A binder for this glutaredoxin, from Atlauavirus, faced a chemically mixed surface. Nonpolar side chains on the target's helices and loops lay among lysines, a histidine and a pair of cysteines, so greasy patches had to be covered without stranding the polar groups beside them.

Target sequence: MYTLYSKLNCSHCKAIENVFDLKNIPYTKKTLGLDFTKVEFMEQFGRTTFPRVVSNEGVVLGGASETVKILKEQGIL

Starting binder sequence: DEEIEEKERKIKENKRLIREMKENPRSAFAFDDDEPASSAAAIAATREFIRILNEIIAEVEAEIKAAKAR

The predicted pose of the binder on its target:
Amino acid sequence: MYTLYSKLNCSHCKAIENVFDLKNIPYTKKTLGLDFTKVEFMEQFGRTTFPRVVSNEGVVLGGASETVKILKEQGIL
Amino acid sequence: DEEIEEKERKIKENKRLIREMKENPRSAFAFDDDEPASSAAAIAATREFIRILNEIIAEVEAEIKAAKAR
């Protein structure tokens, strides 16, 4: 289980969302301006890029490339 | 058949998104008023993401081919 922190008009965000769908990885999507604010994002992750992926255990996997790299190494992807 | 068609649509979308990311690697920036100090790092991360996306797409395409052959 993962939480995907995304924003609208984000190619990297949509691409990783589609990867999770293609591989049947369960996730919840949160969207900037709908589910969290810019301030909340900065407080949780610092000044960084979208997307951010967090496991249900609270481990921040990172952005798009870091997430897919970790998950492929773990055999999940 | 609906699962296969949905997967094909998502593959097609990800191929389009790969083209967009190649043309504008900075689309991953988090905030409108925040340009990262290292654009090179953002470009490198995007290239690595694309490389892995292409691997995943190939894997899913092979799964679809196998499913159609059964």

The 70-residue binder presented two helices and a short segment of strands and loops between them. All structures and binding outcomes described here were computed, and none was measured in an assay.

## Mutant 1: both helices

K10H/I56D/V60Q replaced Lys10, which lay against target Asn18, Asp21 and Leu22 and formed a salt bridge with the aspartate. Ile56 and Val60, on the second helix, had touched target Val19 and Leu22, respectively. The mutant was predicted to bind less tightly than the starting design.

His10 lost the salt bridge and Asp56 left target Val19, although Gln60 still reached Leu22. Giving up an ion pair while placing a carboxylate beside a nonpolar patch plausibly explained the decline.

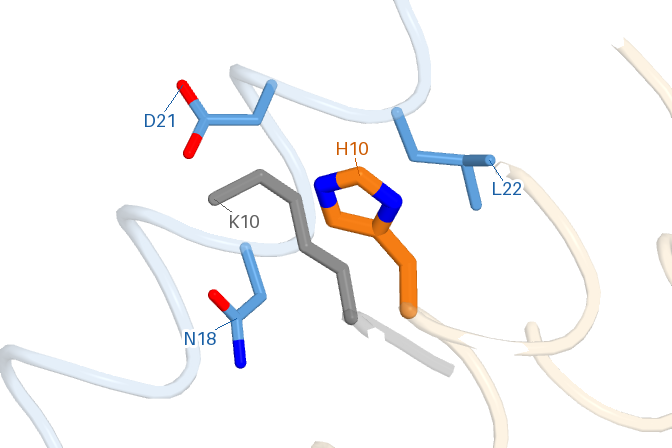
K10H near target Asn18, Asp21 and Leu22, with the old side chain gray, the new one orange and target residues blue. In every panel, a dashed line is a polar contact in that particular model; the text follows the consensus of the predictions, so the two can differ.

## Mutant 2: helices, loop and strand

In E13T/P25S/A28V/L53F, the outgoing Glu13 had touched target Lys14 and hydrogen-bonded to Asn18. Ala28 had met target His12 and paired with the Phe50 backbone, while Pro25 and Leu53 only grazed the target. The calculation returned a loss in affinity.

Val28 added target Thr49, and Phe53 settled against target Ala15 and Val19. However, Thr13 made no lasting contact, and binder Asn14 lost its hydrogen bond to the target Ala15 backbone. The added packing apparently did not repay these polar losses.

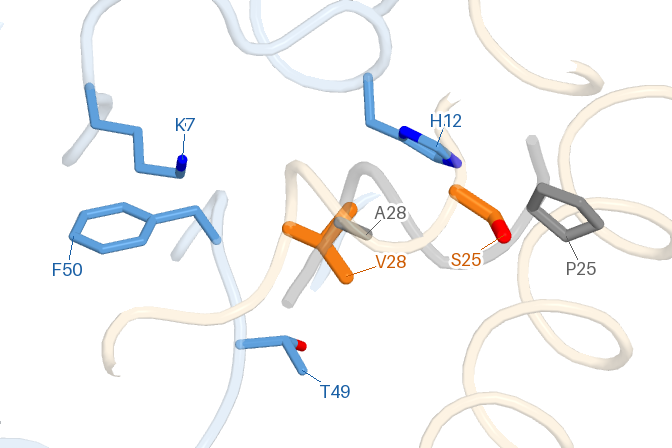
A28V and P25S with target Lys7, His12, Thr49 and Phe50.

## Mutant 3: the strand segment

A28G/F29M/A30S/D33G altered Ala28, with its backbone bond to target Phe50, and Phe29, which only brushed the surface. Ala30 had rested on target Thr49 and Phe50, and Asp33 had formed a salt bridge with target Lys38. With these mutations in place, predicted affinity was higher, and this became the best design so far.

The backbone pairing with target Phe50 moved to Met29, which also contacted target His12 and Thr49, and Gly28 bonded to target Lys7. Binder Phe31 extended its contacts to target Leu32 and Phe50. Greater flexibility may have let the segment seat itself better, outweighing the lost salt bridge.

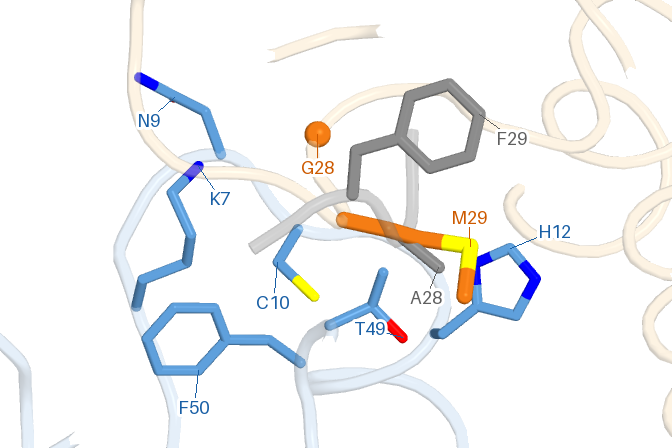
F29M and A28G with target Lys7, Asn9, Cys10, His12, Thr49 and Phe50.

## Mutant 4: helical side chains

K10L/E20N/I52T/L53F removed the Lys10 salt bridge and the Glu20 side chain, which hydrogen-bonded to target Ser11. Ile52 had covered target Val68, Lys69 and Lys72, and Leu53 had skimmed target Ala15 and Val19. The model indicated a large decrease in affinity.

Leu10 kept the lysine's neighbors but could not pair with target Asp21. Asn20 lost its hydrogen bond, Thr52 left target Lys69, and binder Asn14 withdrew from target Ala15. Phe53 again packed more closely while that asparagine lost its hold, hinting that the ring disturbed the first helix.

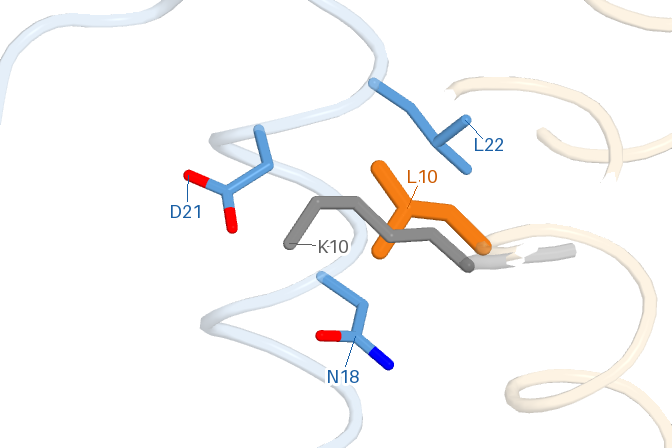
K10L beside target Asn18, Asp21 and Leu22.

## Mutant 5: a loop and the second helix

N24Y/T46E/I56V changed Asn24, which had no persistent contact, Thr46, which hydrogen-bonded to target His12, and Ile56, then against target Val19 and Lys23. The mutant was expected to gain affinity and was carried forward as the best design so far.

Glu46 kept the bond to the histidine, Val56 stayed on target Lys23, and Tyr24 remained off the interface. Binder Met29 shifted onto target Lys7, Asn9 and Cys10, while Glu20 lost its bond to target Ser11. A carboxylate may have been a better partner for the imidazole, but no mutation was tested alone.

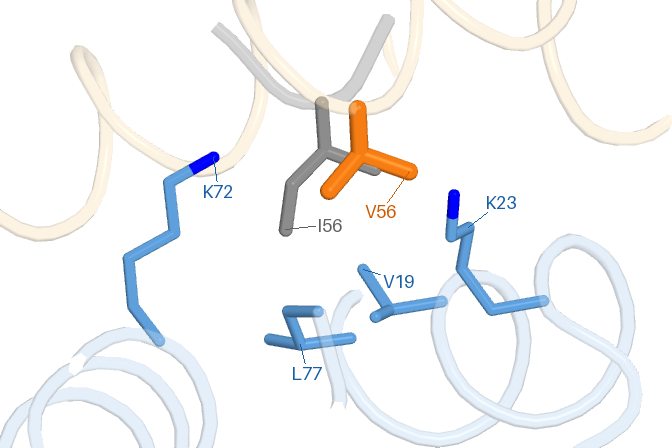
I56V with target Val19, Lys23, Lys72 and Leu77.

## Mutant 6: mostly polar positions

K10G/E13Y/A45N/E63Q replaced Lys10 and Glu13, the partners of target Asp21 and Asn18. The Ala45 backbone had bonded to target Ser65, and Glu63 had only skirted target Lys23. Here the mutations sharply lowered predicted binding.

Asn45 added a hydrogen bond to target Lys69, but Gly10 and Tyr13 surrendered their polar interactions, and binder Asn14 lost target Ala15. Glycine also tends to destabilize helices, so the first helix probably suffered in both shape and contacts.

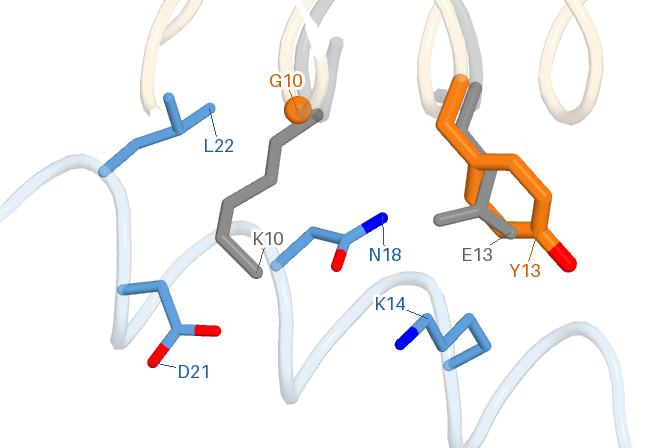
K10G and E13Y with target Lys14, Asn18, Asp21 and Leu22.

## Mutant 7: positions 20 and 31

E20I/F31A replaced Glu20, now only grazing target Ser11, and Phe31, whose ring sat among target Leu32, Lys38, Phe41, Met42 and Phe50. The mutant was predicted to bind less tightly than the best design so far.

Ile20 remained marginal, while Ala31 retained only target Phe50, and binder Met29 slipped from target Lys7, Asn9 and Cys10. A methyl group was probably too small for this largely hydrophobic pocket.

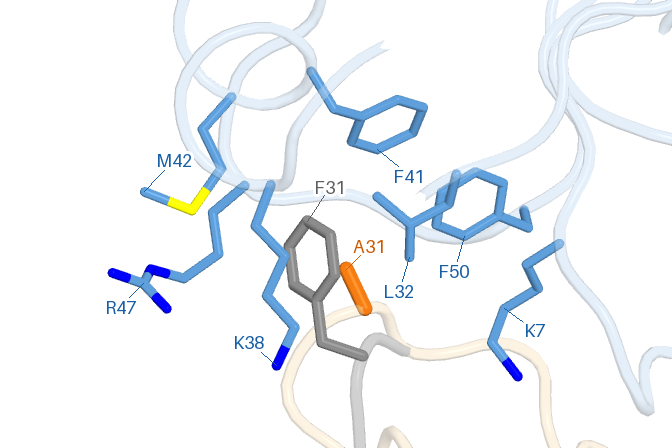
F31A with target Leu32, Lys38, Phe41, Met42 and Phe50.

## Mutant 8: around the binder's loop

S27A/F31P/D32E/A45S exchanged the pocket-bound Phe31 and Ala45, the backbone partner of target Ser65. Ser27 had lightly touched target His12 and Thr49, and Asp32 had no stable contact. The computed result was a loss in affinity.

Ser45 made an extra hydrogen bond to target Ser65. Pro31 reached target Lys38, Phe41 and Phe50 but missed Leu32 and Met42, suggesting that its compact ring filled the pocket only partly.

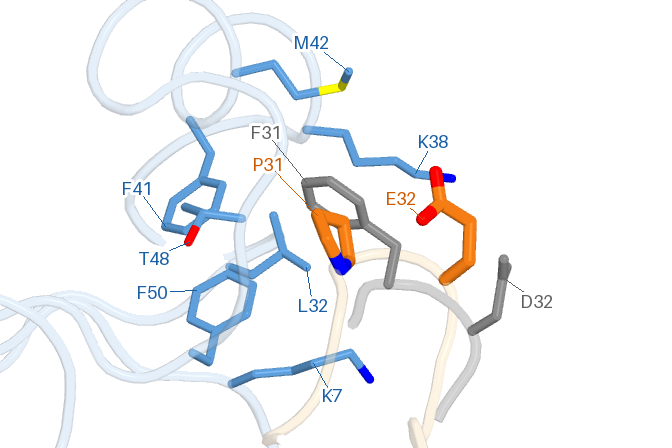
F31P and D32E with target Leu32, Lys38, Phe41, Met42 and Phe50.

## Mutant 9: two arginines and an alanine

E6R/K12R/F31A combined mutations at Glu6 and Lys12, neither in regular contact with the target, with removal of the Phe31 ring from its pocket. Once these were in the sequence, modelled affinity was lower.

Neither arginine engaged the target, and Ala31 touched only target Phe41 and Phe50. Binder Met29 was displaced again. The resemblance to mutant 7 pointed to their shared F31A mutation as the likely cause.

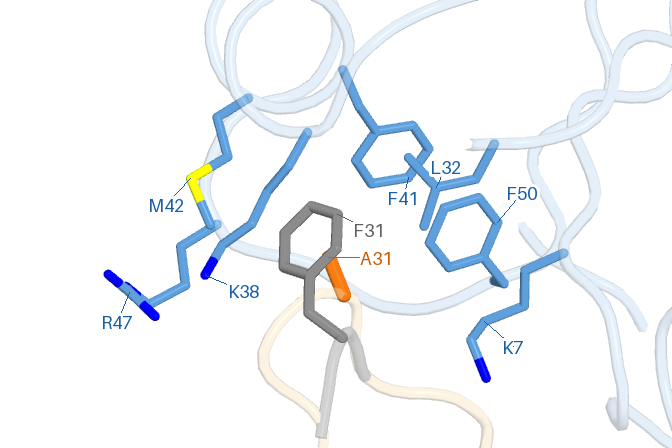
F31A amid target Leu32, Lys38, Phe41, Met42 and Phe50.

## Mutant 10: near the chain ends

E2P/K65R changed Glu2 and Lys65, which had no sustained contact with the target. The prediction was an increase in affinity, making this the best design so far.

Neither new residue reached the target, and the only added contact was between binder Glu35 and target Thr49. Proline is often well tolerated at the start of a helix, but the contacts did not explain the gain.

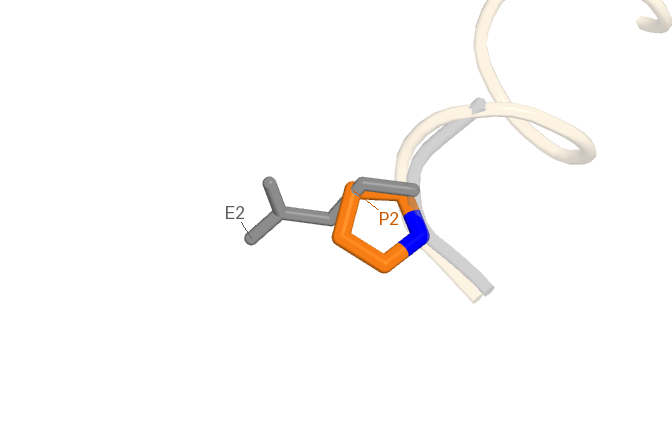
E2P, with no target residue near enough to be drawn.

## Mutant 11: around the target histidine

N14E/M21N/E46Y/F49Y altered Asn14, which bonded to target Asn18 and the Ala15 backbone, and three neighbors of target His12. Met21 had also touched target Ser11, Glu46 had hydrogen-bonded to the histidine, and Phe49 had also covered target Ala15, Ala64, Ser65 and Val68. The mutant was predicted to lose a great deal of affinity.

Glu14, lacking an amide donor, lost the backbone bond. Asn21 and Tyr46 kept only glancing contacts, and Tyr49 left target Ala15. The simultaneous loss of packing and hydrogen bonds at the center of the site probably accounted for the steep fall.

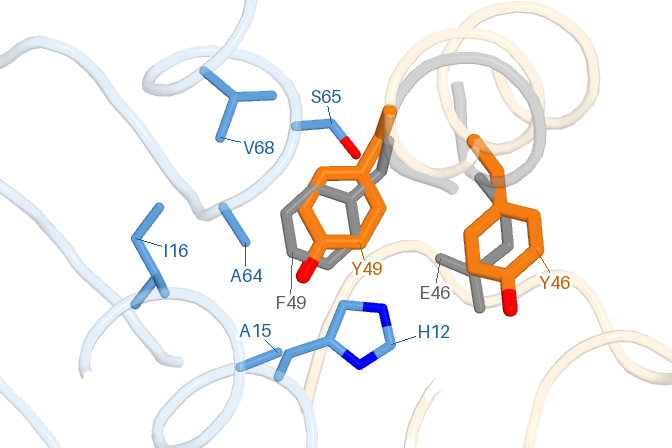
F49Y and E46Y with target His12, Ala15, Ile16, Ala64, Ser65 and Val68.

## Mutant 12: hydrophobic replacements

R26I/M29Y/E46F/E59W replaced Arg26, at the fringe of target His12, and Glu46, which bonded to it. Met29 had lain on target Lys7, Asn9 and Cys10, and Glu59 had formed salt bridges with target Lys23 and Lys72. Here the mutations lowered computed binding.

Ile26 and Tyr29 both contacted target His12, and Tyr29 bonded to the target Ser11 backbone. Yet Phe46 could not replace the glutamate's hydrogen bond, and Trp59 merely leaned on target Lys23. The new contacts seemingly did not make up for the two carboxylates.

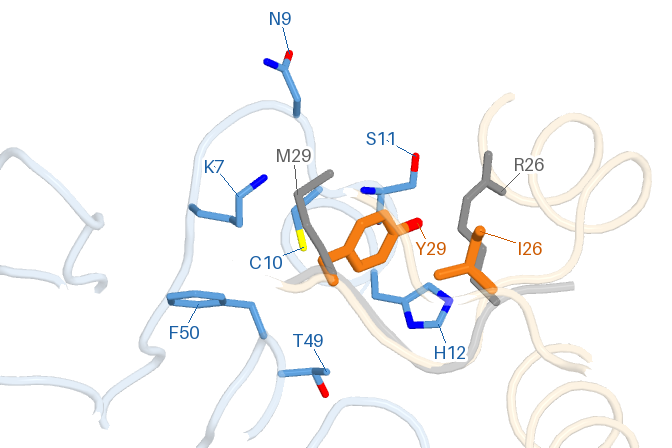
M29Y and R26I with target Lys7, Asn9, Cys10, Ser11, His12, Thr49 and Phe50.

## Mutant 13: the face of the first helix

K10G/L17F/M21I/E46H removed Lys10 and Glu46, the partners of target Asp21 and His12. Leu17 had rested on target Ser11, Lys14 and Ala15, and Met21 on target Ser11 and His12. The mutant was expected to bind far less tightly than the best design so far.

Ile21 preserved the methionine's contacts, but Phe17 left target Ser11, His46 made no hydrogen bond, and the Asp21 salt bridge vanished. Binder Glu13 and Asn14 each lost a hydrogen bond too, consistent with a poorly seated helix.

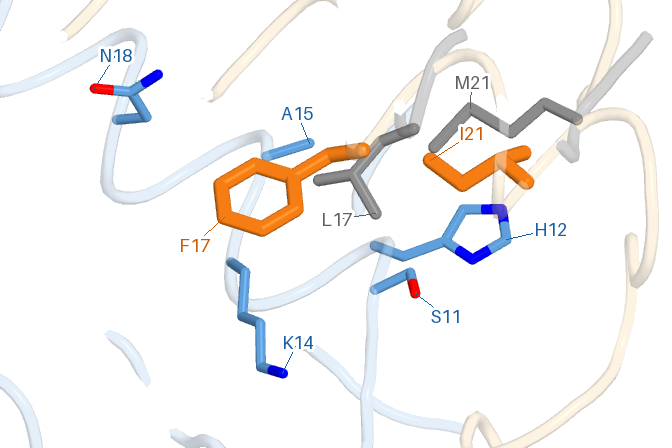
L17F and M21I with target Ser11, His12, Lys14, Ala15 and Asn18.

## Mutant 14: small side chains

S27A/P36D/A45S changed Ser27, in faint contact with target His12 and Thr49, Pro36, which stood clear, and Ala45, whose backbone bonded to target Ser65. The calculation showed a loss in affinity.

Ser45 again added a hydrogen bond, and neither Ala27 nor Asp36 held the target. The contacts offered little explanation, though losing the proline might have loosened the binder's fold.

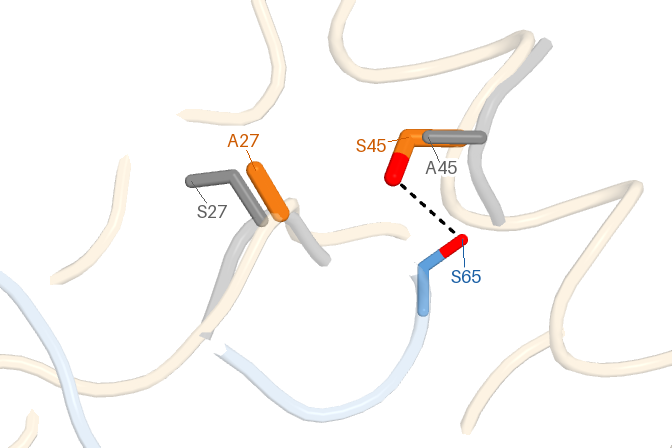
A45S and S27A, shown with target Ser65.

## Mutant 15: positions 30, 31 and 45

S30A/F31A/A45S replaced Ser30, which brushed target Lys7, Thr49 and Phe50, along with Phe31 in the pocket and Ala45 beside target Ser65. With these mutations, predicted affinity was lower.

The Ala31 backbone paired with target Thr48, Ser45 bonded to target Ser65, and binder Asp32 and Asp34 formed salt bridges with target Arg47. Ala31 nevertheless missed target Leu32 and Met42. Exposed polar interactions compete with water and were probably a poor exchange for a buried ring.

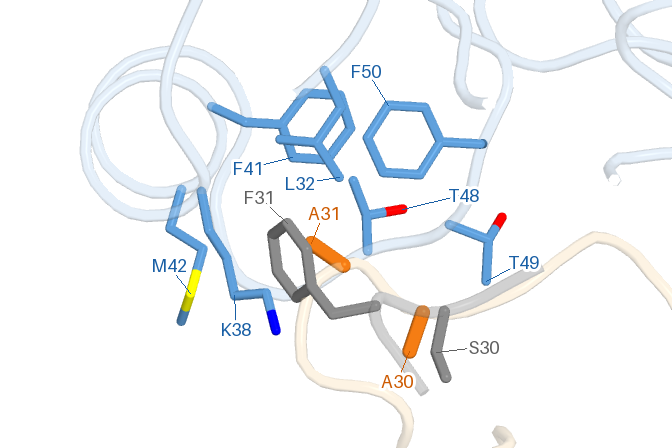
F31A and S30A with target Leu32, Lys38, Phe41, Met42, Thr48, Thr49 and Phe50.

## Mutant 16: strand, loop and second helix

S27R/F31Q/V56Y changed the peripheral Ser27, the pocket-bound Phe31, and Val56, which touched target Val19 and Lys23. The model pointed to a steep decrease in affinity.

Arg27 found no partner, and the polar Gln31 abandoned the pocket. Tyr56 reached additionally to target Leu22 and Leu77, but binder Ile11 and Asn14 lost target Leu22 and Ala15, respectively. The bulky tyrosine may have pushed the first helix aside, compounding the cost of the vacated pocket.

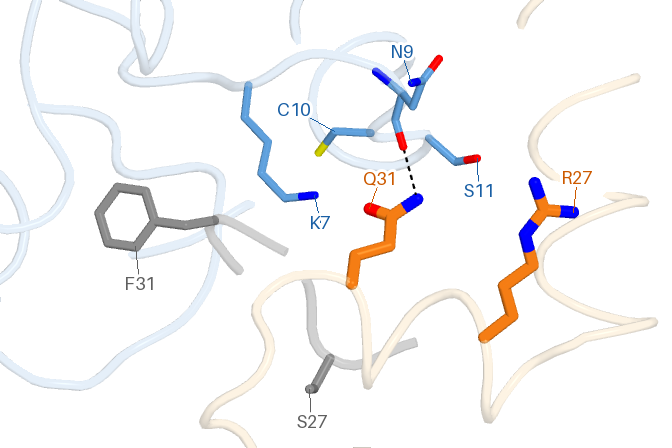
F31Q and S27R, with the old binder laid onto the new pose, near target Lys7, Asn9, Cys10 and Ser11.

## Mutant 17: alanine substitutions

E23A/S27A/S30A/F31A trimmed Glu23, which was off the interface, two serines with only marginal contacts, and Phe31 in its pocket. The mutant was predicted to lose affinity.

Ala31 kept only target Phe41, binder Met29 left target Lys7 and Asn9, and the other alanines added no firm contact. The missing ring was again the likeliest explanation.

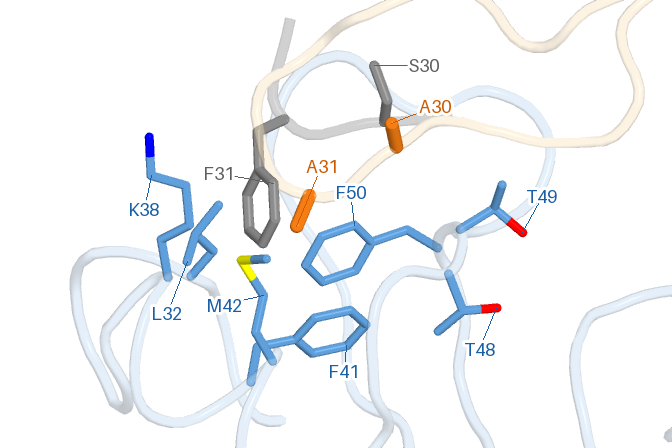
F31A and S30A beside target Leu32, Lys38, Phe41, Met42, Thr48, Thr49 and Phe50.

## Mutant 18: scattered positions

E20I/F31A/A45S/R70Q changed Glu20 near target Ser11, Phe31 in the pocket, Ala45 at target Ser65, and the noncontacting Arg70. Here the mutations reduced modelled binding.

Ala31 made a backbone bond to target Lys38 and Ser45 made its usual extra bond, but of the pocket's packing contacts only target Phe50 remained. Binder Met29 moved back toward target His12 and Thr49, suggesting that the ring had also helped to position the strand.

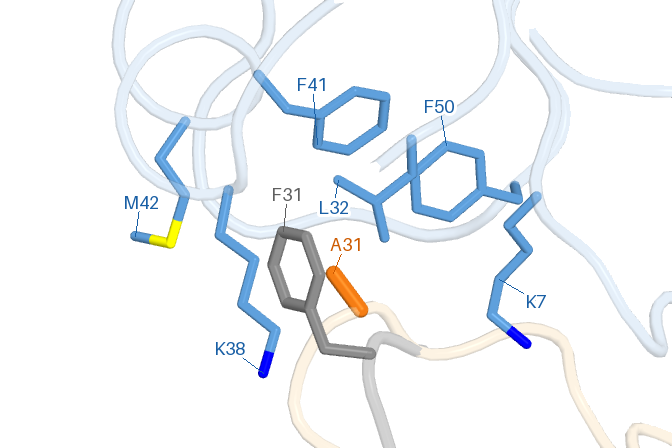
F31A with target Lys7, Leu32, Lys38, Phe41, Met42 and Phe50.

## Mutant 19: related side chains

K10R/F31Y made conservative replacements of Lys10, paired with target Asp21, and of the pocket-bound Phe31. The mutant was predicted to bind less tightly than the best design so far.

Arg10 kept the salt bridge and bonded to target Asn18, but brought its positive charge close to target Lys14. Tyr31 left the pocket for target Thr49, perhaps because its hydroxyl could not be accommodated. Either effect could have caused the loss.

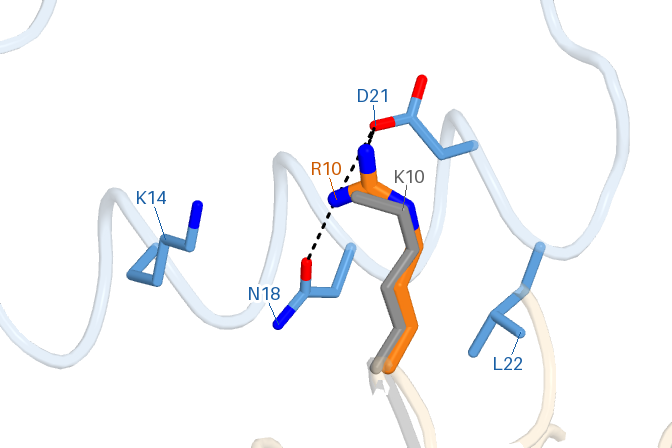
K10R with target Lys14, Asn18, Asp21 and Leu22.

## The resulting design

The best design overall was mutant 10, which combined A28G/F29M/A30S/D33G, N24Y/T46E/I56V and E2P/K65R. It was predicted to bind far more tightly than the starting design, and its interface was modelled with confidence.

Final binder sequence: DPEIEEKERKIKENKRLIREMKEYPRSGMSFDGDEPASSAAAIAAEREFIRILNEVIAEVEAEIRAAKAR

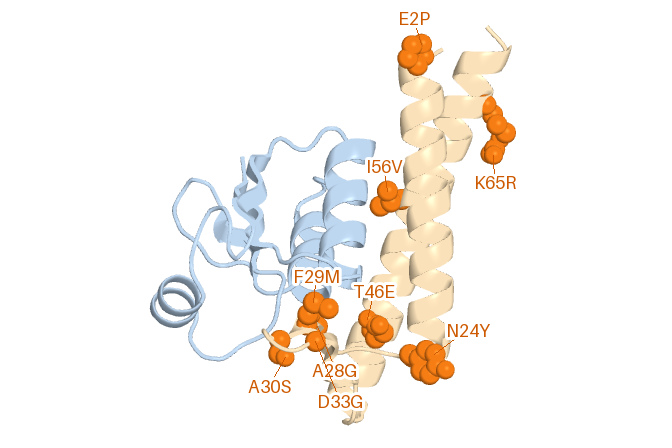
The whole final complex, with the target pale blue, the binder pale orange and side chains that differ from the start as orange spheres.

## What the target asked of a binder

Because mutations came in groups, the preferences at individual positions remained inferences. The predictions most consistently favored phenylalanine at binder position 31, in the pocket formed by target Leu32, Lys38, Phe41, Met42 and Phe50. Every mutant with alanine, proline, glutamine or tyrosine there fared worse. Nearby, they favored a flexible strand in which Met29 paired with the target Phe50 backbone.

On the binder's first helix, the predictions favored Lys10 opposite target Asp21, Glu13 and Asn14 at target Asn18, and the aliphatic Leu17 and Met21 around target Ser11. The bond from binder Asn14 to the target Ala15 backbone was missing in every mutant with a large predicted loss. On the second helix, they favored Glu46 at target His12, Phe49 between target His12 and Val68, modest nonpolar side chains at 52, 53, 56 and 60, and Glu59 facing target Lys23 and Lys72.

The predictions weighed against glycine at binder position 10, aromatic rings at 46, 53 or 56, and trading buried nonpolar contact for additional exposed hydrogen bonds.